Engineer: The target is a plasmid stabilization protein from Novosphingobium, possibly just one domain of it. Its site spans helices, strands and loops, and the binder is an antibody Fv.

The target sequence is MTFRIERADAARDDLLQIWETIAVEDEATADRQVQRIAEAMTVLADHPRIGPSRDDLRLGLRAFLRTPYLIFYDVDDDSRVVRIVRVIDARRDLEAEFGS

The starting design is VH: EVQLVESGGGLVKPGGSLRLSCAASGYTFTRYDIHWVRQAPGKGLEWIGYITPYDGNTHYNEKFKTRFTISVDKAKNSAYLQMNSLRAEDTAVYYCTRGISLSPLIDYWGQGTLVTVSS VL: DIQMTQSPSSLSASVGDRVTITCRASEDVFLNLAWYQQKPGKVPKLLIYDADELETGVPSRFSGTGSGTDYTLTISSLQPEDVATYFCQQYLRTPATFGQGTKLEIK

The predicted pose of the binder on its target:
């Protein structure tokens, strides 16, 4: 049974930043990378728990890799929503990105 | 440039123990995971486990979980593989590798260190 | 555990040939598939990740395709320096698992 994808404002901002960063060099590559991330999100709609738990960063958080980006999300079973929280380069300091 | 340098391999008798070291350089140690992978002579690659250096969390292939322990020393940018109760079938080249965080995707391999378990 | 099966186990080809190596996973790996090259006496080197993305510095004669359980590595025009054993790896979940390898030789 397919969940609905919902994108937080921060995740939409992350995607725009990813696109802008790559597009300085090559707009076609930027489009391709954002498309690959979007396609990975459709996998999460069908398989909400495929990404490993990252409760160490935030309770209820999961992550799914589409190299080099980590798609951070949580799952709301009551509303059947996968909420995309952030999209972050896997080479960054993840604690700094989710610190309080 | 990224470098992963293994050491501590050698000859050990069955039932013995050995500790392998991996010195990492050329990148921010805490941003990547360290995996151990082995390759027996003429055989394929076998994943042992990984450690996340920033918090020390480990994950193991169940095959090795009771005999092998992975650890890290962040101050030395180093990872370790402690191997206990060694058997002849543990004879292999042991690779220290770097992985993308939260995934066993490996983007860099060390040179490997040979462990020979023999009477 | 996800089993990875490569085909063929070995092959010989001539310089300039198109070479195809396949990898089958026991279940869908959702494009979490890498290819490694291990030249004789050398350590493995990442060639392709996410099924079809070339790692930096890898010659464009290498390409990857596939989805679901079936993945393919192609060398469009074989060169002498491509003599190696090639491994696929799934990284969808632990334990990471590898194909048994394909040994490529020049005739």
């Amino acid at each position: 049974m397919t969940f609905r994808i919902e994108r937080a404002d921060a995740a939409r901002d992350d995607l725009l930043q990813i696109w802008e960063t790559i597009a300085v060099e090559d707009e076609a590559t930027a489009d391709r990378q954002v498309q690959r991330i979007a396609e990975a999100m459709t996998v999460l709609a069908d398989h909400p728990r495929i990404g490993p738990s990252r409760d160490d960063l935030r309770l209820g958080l999961r992550a799914f890799l589409r190299t080099p980006y980590l798609i951070f999300y949580d799952v709301d079973d009551d509303s059947r929503v996968v909420r995309i929280v952030r999209v972050i380069d896997a080479r960054r300091d993840l604690e700094a990105e989710f610190g309080s | 440039e990224v470098q992963l340098v293994e050491s501590g391999g050698g000859l050990v008798k069955p039932g013995g123990s050995l500790r392998l070291s991996c010195a990492a350089s050329g990148y921010t140690f805490t941003r990547y995971d360290i995996h151990w992978v082995r390759q027996a002579p003429g055989k394929g690659l076998e994943w042992i486990g990984y450690i996340t250096p920033y918090d020390g969390n480990t994950h193991y292939n169940e095959k090795f979980k009771t005999r092998f322990t992975i650890s890290v020393d962040k101050a030395k940018n180093s990872a370790y593989l402690q191997m206990n109760s060694l058997r002849a079938e543990d004879t292999a080249v042991y690779y220290c590798t770097r992985g993308i965080s939260l995934s066993p995707l490996i983007d860099y391999w060390g040179q490997g260190t040979l462990v020979t378990v023999s009477s | 555990d996800i089993q990875m099966t490569q085909s063929p186990s070995s092959l010989s080809a001539s310089v300039g040939d198109r070479v195809t190596i396949t990898c089958r996973a026991s279940e869908d790996v959702f494009l979490n598939l890498a290819w490694y090259q291990q030249k004789p006496g050398k350590v493995p080197k990442l060639l392709i990740y996410d099924a079809d993305e070339l790692e930096t510095g890898v010659p464009s004669r290498f390409s990857g395709t596939g989805s679901g359980t079936d993945y393919t590595l192609t060398i469009s025009s074989l060169q002498p320096e491509d003599v190696a054993t090639y491994f696929c790896q799934q990284y969808l979940r632990t334990p990471a698992t590898f194909g048994q390898g394909t040994k490529l030789e020049i005739k």

Analyst: Every structure and outcome here is computed rather than measured. Numbering runs sequentially along each chain. HC and LC mark the antibody's heavy and light chains, and unmarked residues are the target's.

Engineer: HC Arg31 lies against Arg91 and Arg92, hydrogen-bonding to the Arg91 backbone. In CDR-H3, HC Ile100 meets Leu65 and HC Ser101 grazes Leu70, Ala90 and Leu94. Is HC Arg31→Asn/Ile100→Tyr/Ser101→Phe an upgrade?

Analyst: No, a large predicted downgrade, with no reliable pose. Two adjacent new rings may crowd the loop, but no mutation is isolated.

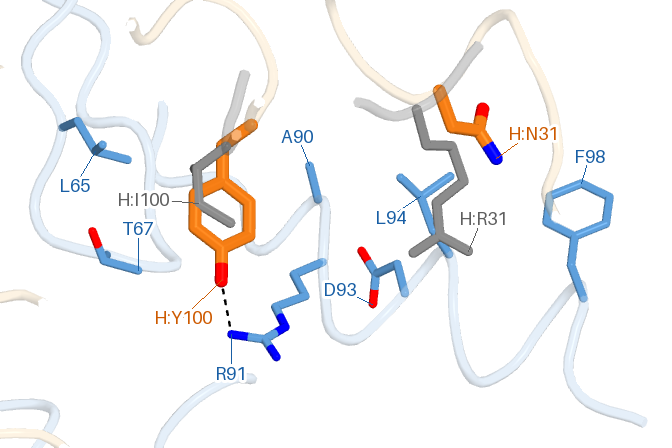
HC Arg31→Asn/Ile100→Tyr near Leu65 and Arg91, with old side chains gray, new ones orange and target residues blue. Here and below, any dashes link polar atoms that lie close in one sampled model; only those that persist from model to model count as bonds in the text.

Engineer: HC Tyr54 in CDR-H2 hydrogen-bonds to Arg54 and rests on Glu95. LC Glu53 in CDR-L2 salt-bridges Arg32 and Arg36. Evaluate HC Tyr54→Phe/LC Glu53→Asp: better, worse or equivalent?

Analyst: A worse binder, as modelled, and its placement is uncertain. Losing the hydroxyl or shortening the acid's reach could each matter.

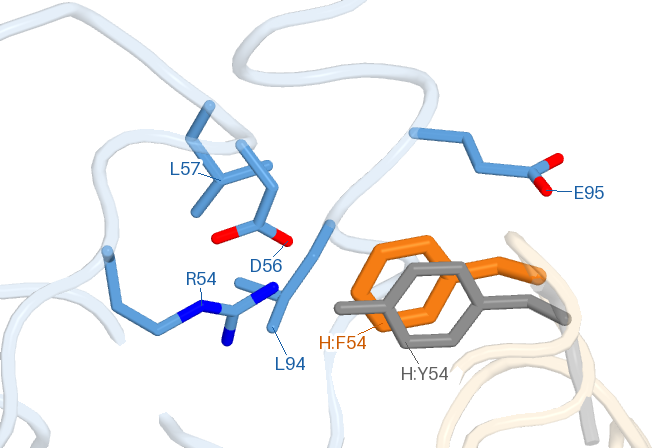
HC Tyr54→Phe beside Arg54 and Glu95.

Engineer: At that same contact with Arg54 and Glu95, can HC Tyr54→Trp out-bind the running best?

Analyst: Yes, by a wide predicted margin, and it carries forward. The indole covers Leu57, Leu94, Glu95 and Phe98. Burying this largely hydrophobic patch apparently outweighs losing the hydrogen bonds to Arg54 and, from HC Arg31, to Arg91.

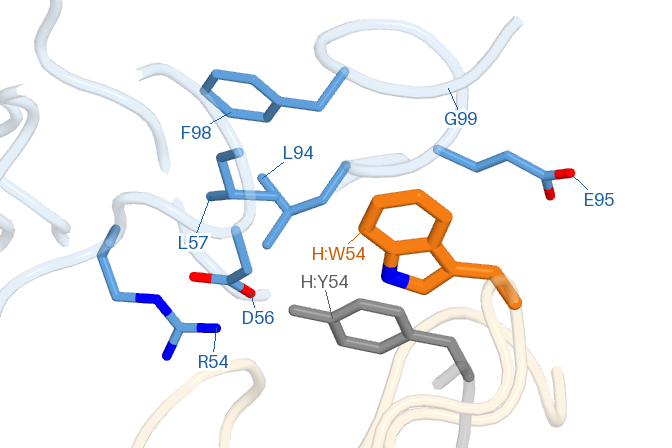
HC Tyr54→Trp among Leu57, Leu94, Glu95 and Phe98.

Engineer: Framework residue LC Tyr49 rests on Thr67, while LC Leu92 in CDR-L3 skims Ile50, Pro52 and Phe64. Is LC Tyr49→Arg/Leu92→Tyr an upgrade?

Analyst: No, a steep predicted downgrade, without a dependable pose. Added positive charge may suit this arginine-rich site poorly, or the new ring may not fit.

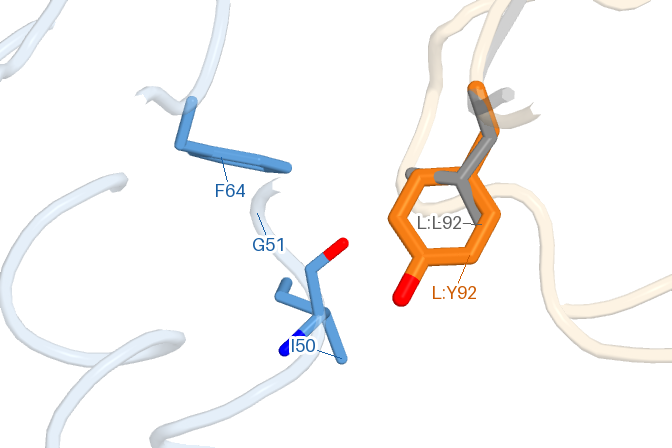
LC Leu92→Tyr near Ile50 and Phe64, overlaid on the earlier design's pose.

Engineer: HC Arg31 now touches Arg92 and Asp93, HC Trp54 covers its patch, and HC Leu105 meets Thr67. How does HC Arg31→Tyr/Trp54→Arg/Leu105→Gly rate?

Analyst: A much worse binder in the prediction, with no convincing placement. Removing two hydrophobic side chains is a plausible cause.

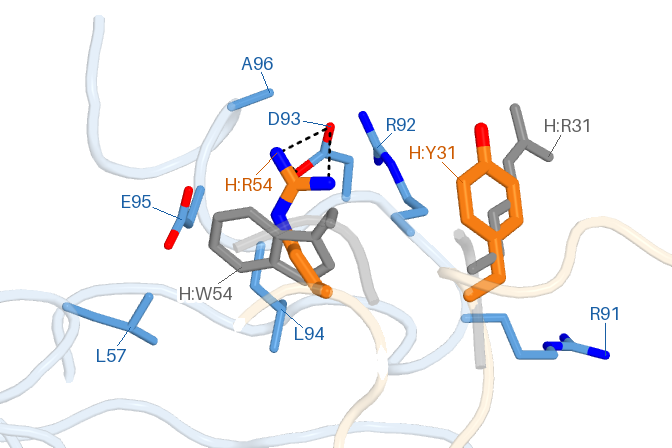
HC Trp54→Arg/Arg31→Tyr near Arg92, Asp93, Leu94 and Glu95.

Engineer: In CDR-L1, LC Phe30 sits against Val43, His47, Ile50 and Phe64, and LC Asn32 brushes Phe64 and Leu65. LC Tyr49 meets Thr67. Can LC Phe30→Met/Asn32→Met/Tyr49→Trp beat the running best?

Analyst: No, it is predicted to fall far short, and the pose is unresolved. Flexible methionine may replace a flat ring poorly, though three changes blur the cause.

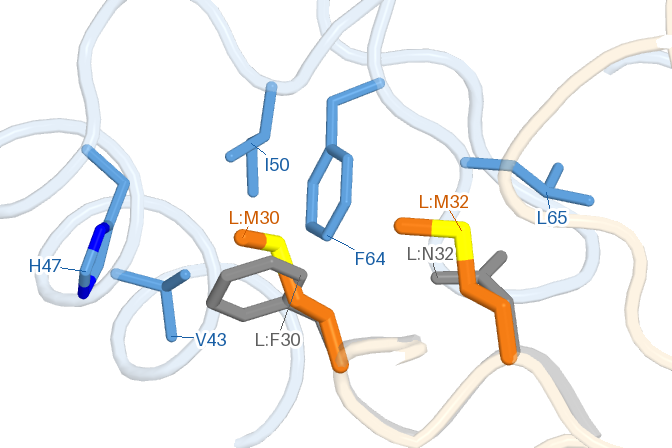
LC Phe30→Met/Asn32→Met near His47, Phe64 and Leu65, overlaid on the earlier design's pose.

Engineer: HC Arg31 contacts Arg92 and Asp93, and HC Ser101 only grazes the Ala90 region. Is HC Arg31→His/Ser101→Gln an upgrade?

Analyst: Yes, a predicted upgrade, and both carry forward. HC His31 restores the hydrogen bond to the Arg91 backbone. HC Gln101 bonds to the backbones of Ala90 and Arg92 and touches Leu94. Both seem to satisfy this loop's exposed polar groups, so they share the credit.

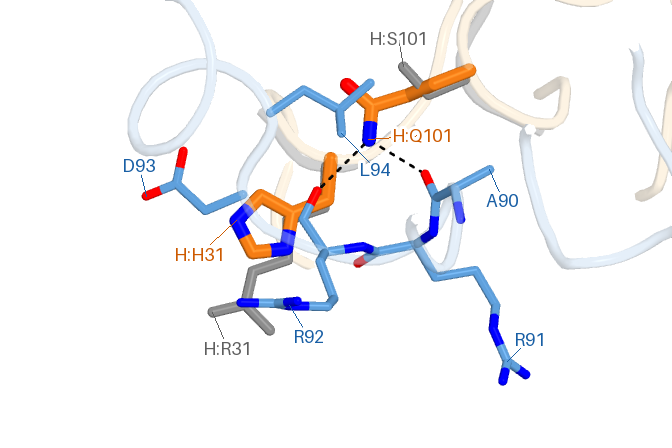
HC Arg31→His/Ser101→Gln along Ala90, Arg91 and Arg92.

Engineer: HC Asp55 sits near the like-charged Asp56. HC Pro104 and LC Arg93 make no lasting contact. Evaluate HC Asp55→Asn/Pro104→Thr/LC Arg93→Asn.

Analyst: A better binder, as computed, so all three join the running best. HC Asn55 brushes Leu57, LC Asn93 brushes Pro52, and HC Thr104 stays clear. Relieving repulsion from Asp56 is plausible, but not separable from the other changes.

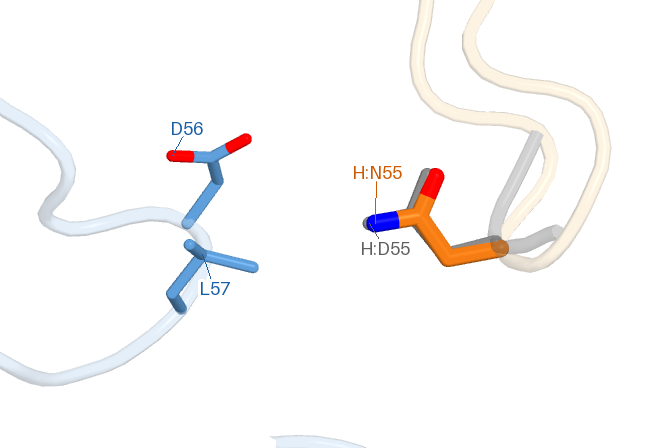
HC Asp55→Asn beside Asp56 and Leu57.

Engineer: HC Ser103 skims Arg54 and Leu65, and LC Phe30 covers the patch around Ile50. Can HC Ser103→Asp/LC Phe30→Ile out-bind the running best?

Analyst: No, it falls far short in the model. LC Ile30 keeps Val43 and Ile50 but loses His47 and Phe64, while HC Asp103 presses against Leu65. Lost ring contacts and a charge beside leucine could both hurt.

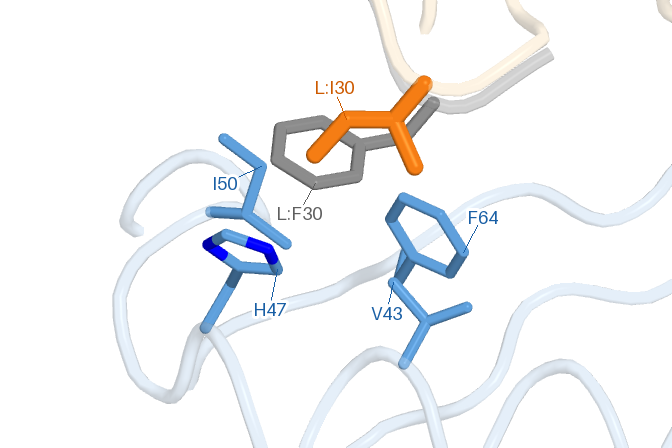
LC Phe30→Ile facing Val43, His47, Ile50 and Phe64.

Engineer: HC Gln101 bonds to the Ala90 and Arg92 backbones. Is HC Gln101→Phe an upgrade?

Analyst: No, a large predicted downgrade, leaving no trustworthy pose. Phenylalanine's ring cannot make those hydrogen bonds and may be too bulky.

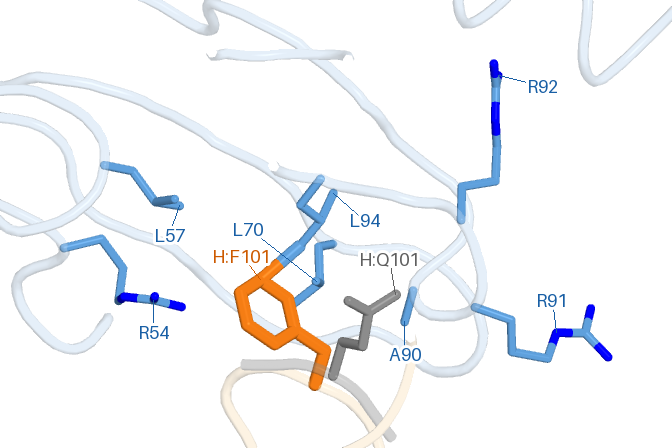
HC Gln101→Phe near Ala90, Arg92 and Leu94.

Engineer: HC Tyr50 grazes Arg54 and HC Asn57 hydrogen-bonds to Asp56. LC Asp50 salt-bridges Arg36 and bonds to Thr67's side chain and backbone. Evaluate HC Tyr50→Lys/Asn57→Phe/LC Asp50→Leu.

Analyst: A far worse binder, by prediction. HC Lys50 brings positive charge near Arg54, HC Phe57 merely leans on Asp56, and LC Leu50 hardly reaches its neighbours. Each probably spoils the polar match.

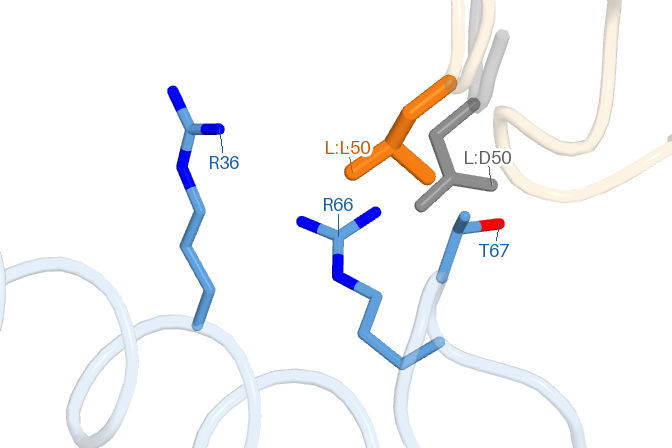
LC Asp50→Leu near Arg36, Arg66 and Thr67.

Engineer: LC Phe30 covers its patch, LC Tyr49 meets Thr67, and LC Asp50 holds Arg36 and Thr67. Can LC Phe30→Pro/Tyr49→Ser/Asp50→His overtake the running best?

Analyst: No, it is expected to trail badly. LC Pro30 misses His47 and Phe64, LC Ser49 scarcely reaches Thr67, and LC His50 rests on Arg66. The salt bridges to Arg36 from LC Asp50 and to Arg32 from LC Glu53 disappear, likely adding to the cost.

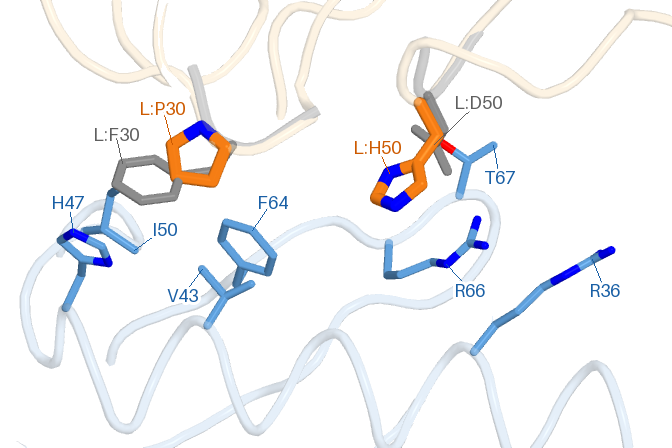
LC Phe30→Pro/Asp50→His near Arg36, His47, Phe64 and Thr67.

Engineer: HC Leu102 nestles against Leu70, Phe72 and Leu94, its backbone bonding to Arg54. LC Asp50 holds Arg36 and Thr67. Is HC Leu102→Phe/LC Asp50→Leu an upgrade?

Analyst: No, a major predicted downgrade, with an uncertain pose. The ring may overfill the pocket, but losing the acid could suffice.

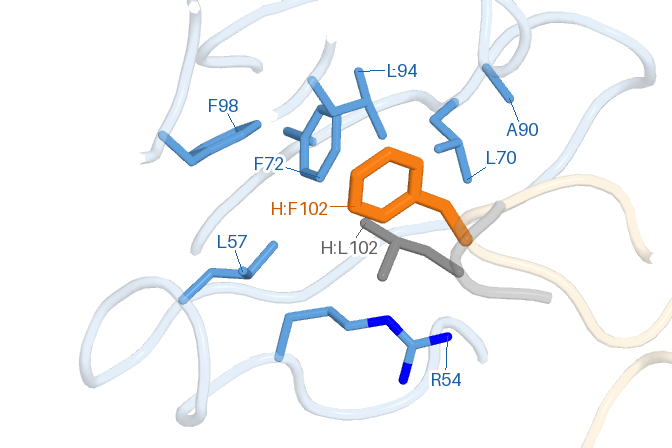
HC Leu102→Phe near Leu70, Phe72 and Leu94, overlaid on the earlier design's pose.

Engineer: With HC Leu102 in that pocket and LC Phe30 on its patch, how does HC Leu102→Glu/LC Phe30→Tyr rate?

Analyst: A worse binder, as modelled. LC Tyr30 keeps the ring's contacts and adds a backbone bond to Arg66. HC Glu102 salt-bridges Arg54 but nears Asp56 and loses Phe72 and Leu94, making it the likelier cause.

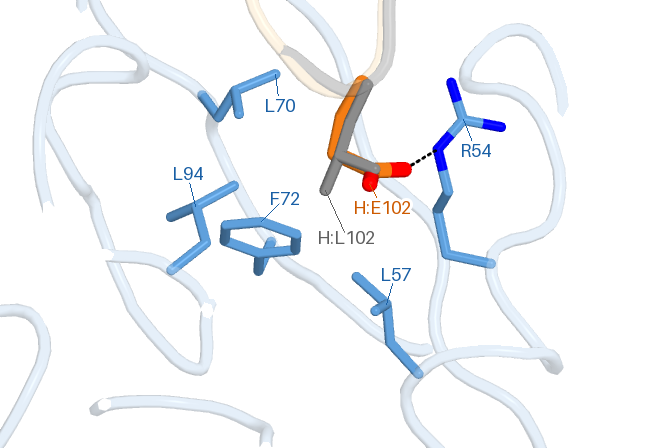
HC Leu102→Glu near Arg54, Leu70 and Phe72.

Engineer: HC His31 lines Arg91, Arg92 and Asp93, HC Ile100 skims Leu65, Ala90 and Arg91, and LC Phe30 covers its patch. Can HC His31→Asp/Ile100→His/LC Phe30→Pro out-bind the running best?

Analyst: No, it is predicted to fall far short. HC His100 reaches Thr67 and Arg91, but HC Asp31 loses the backbone bond and approaches Asp93, while LC Pro30 again misses His47 and Phe64. Repulsion and lost coverage probably dominate.

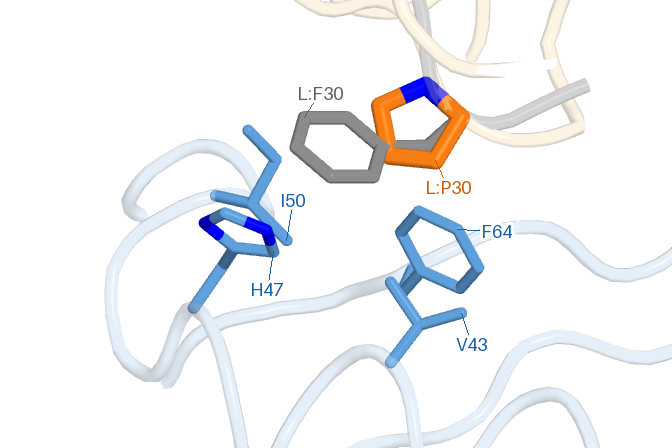
LC Phe30→Pro facing Val43, His47, Ile50 and Phe64.

Engineer: HC Leu105 lies across Leu65 and Thr67. Is HC Leu105→Arg an upgrade?

Analyst: No, a predicted downgrade. The arginine keeps Leu65 but loses Thr67, suggesting that a compact nonpolar group fits better.

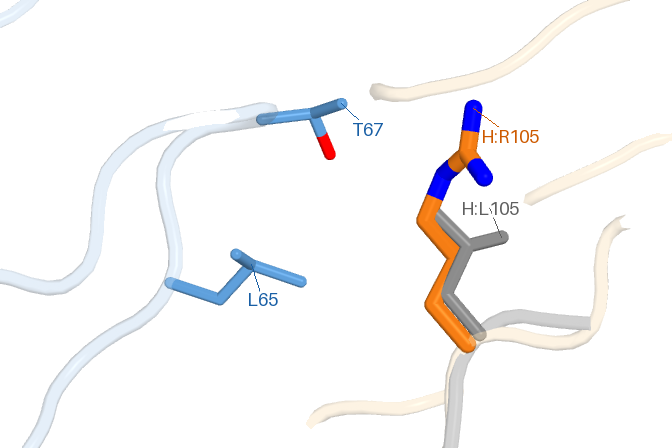
HC Leu105→Arg beside Leu65 and Thr67.

Engineer: HC Trp54 covers Leu57, Leu94, Glu95 and Phe98. Evaluate HC Trp54→Arg alone.

Analyst: A worse binder, as computed. It salt-bridges Glu95 but leaves the three hydrophobic residues, and HC Asn57 loses its bond to Asp56. One ion pair apparently cannot replace that buried surface.

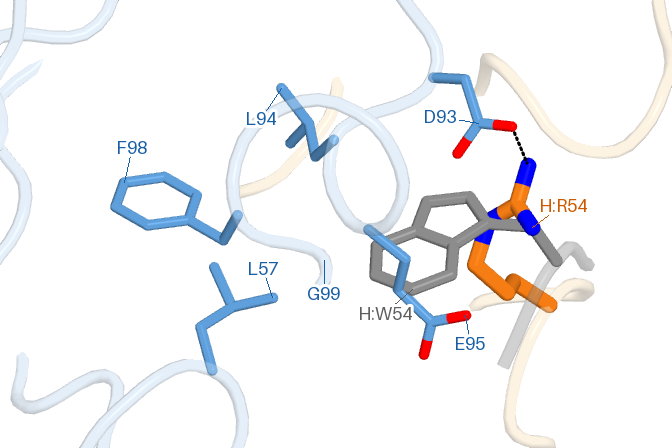
HC Trp54→Arg near Leu57, Glu95 and Phe98.

Engineer: Which design is best overall?

Analyst: The one from round eight, carrying HC Arg31→His/Tyr54→Trp/Asp55→Asn/Ser101→Gln/Pro104→Thr/LC Arg93→Asn. It is predicted to bind far better than the start, with a confidently modelled interface.

Its sequence is VH: EVQLVESGGGLVKPGGSLRLSCAASGYTFTHYDIHWVRQAPGKGLEWIGYITPWNGNTHYNEKFKTRFTISVDKAKNSAYLQMNSLRAEDTAVYYCTRGIQLSTLIDYWGQGTLVTVSS VL: DIQMTQSPSSLSASVGDRVTITCRASEDVFLNLAWYQQKPGKVPKLLIYDADELETGVPSRFSGTGSGTDYTLTISSLQPEDVATYFCQQYLNTPATFGQGTKLEIK

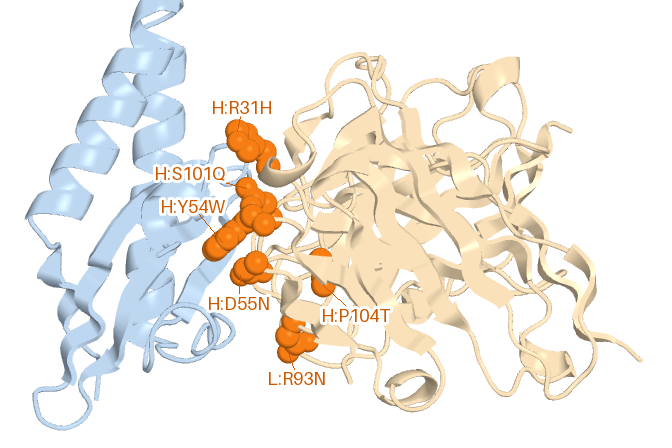
The final complex, with the target pale blue, the binder pale orange and the changed side chains as orange spheres.

Engineer: What does this target want from a binder?

Analyst: The predictions favor well-fitted hydrophobic contacts: tryptophan at HC 54 over Leu57, Leu94 and Phe98, leucine at HC 102 against Leu70 and Phe72, leucine at HC 105 across Leu65 and Thr67, and an aromatic ring at LC 30 reaching His47 and Phe64.

Around these they favor polar partners: HC His31 and HC Gln101 for the backbone from Ala90 to Arg92, neutral HC Asn55 and HC Asn57 near Asp56, and acidic LC Asp50 and LC Glu53 facing the helix bearing Arg32 and Arg36.

They disfavor phenylalanine at HC 101 and trading hydrophobic coverage for charge, even when a salt bridge forms. On the weaker evidence of combined mutations, they also disfavor like charges near Arg54, Asp56 or Asp93, and removing the acid at LC 50.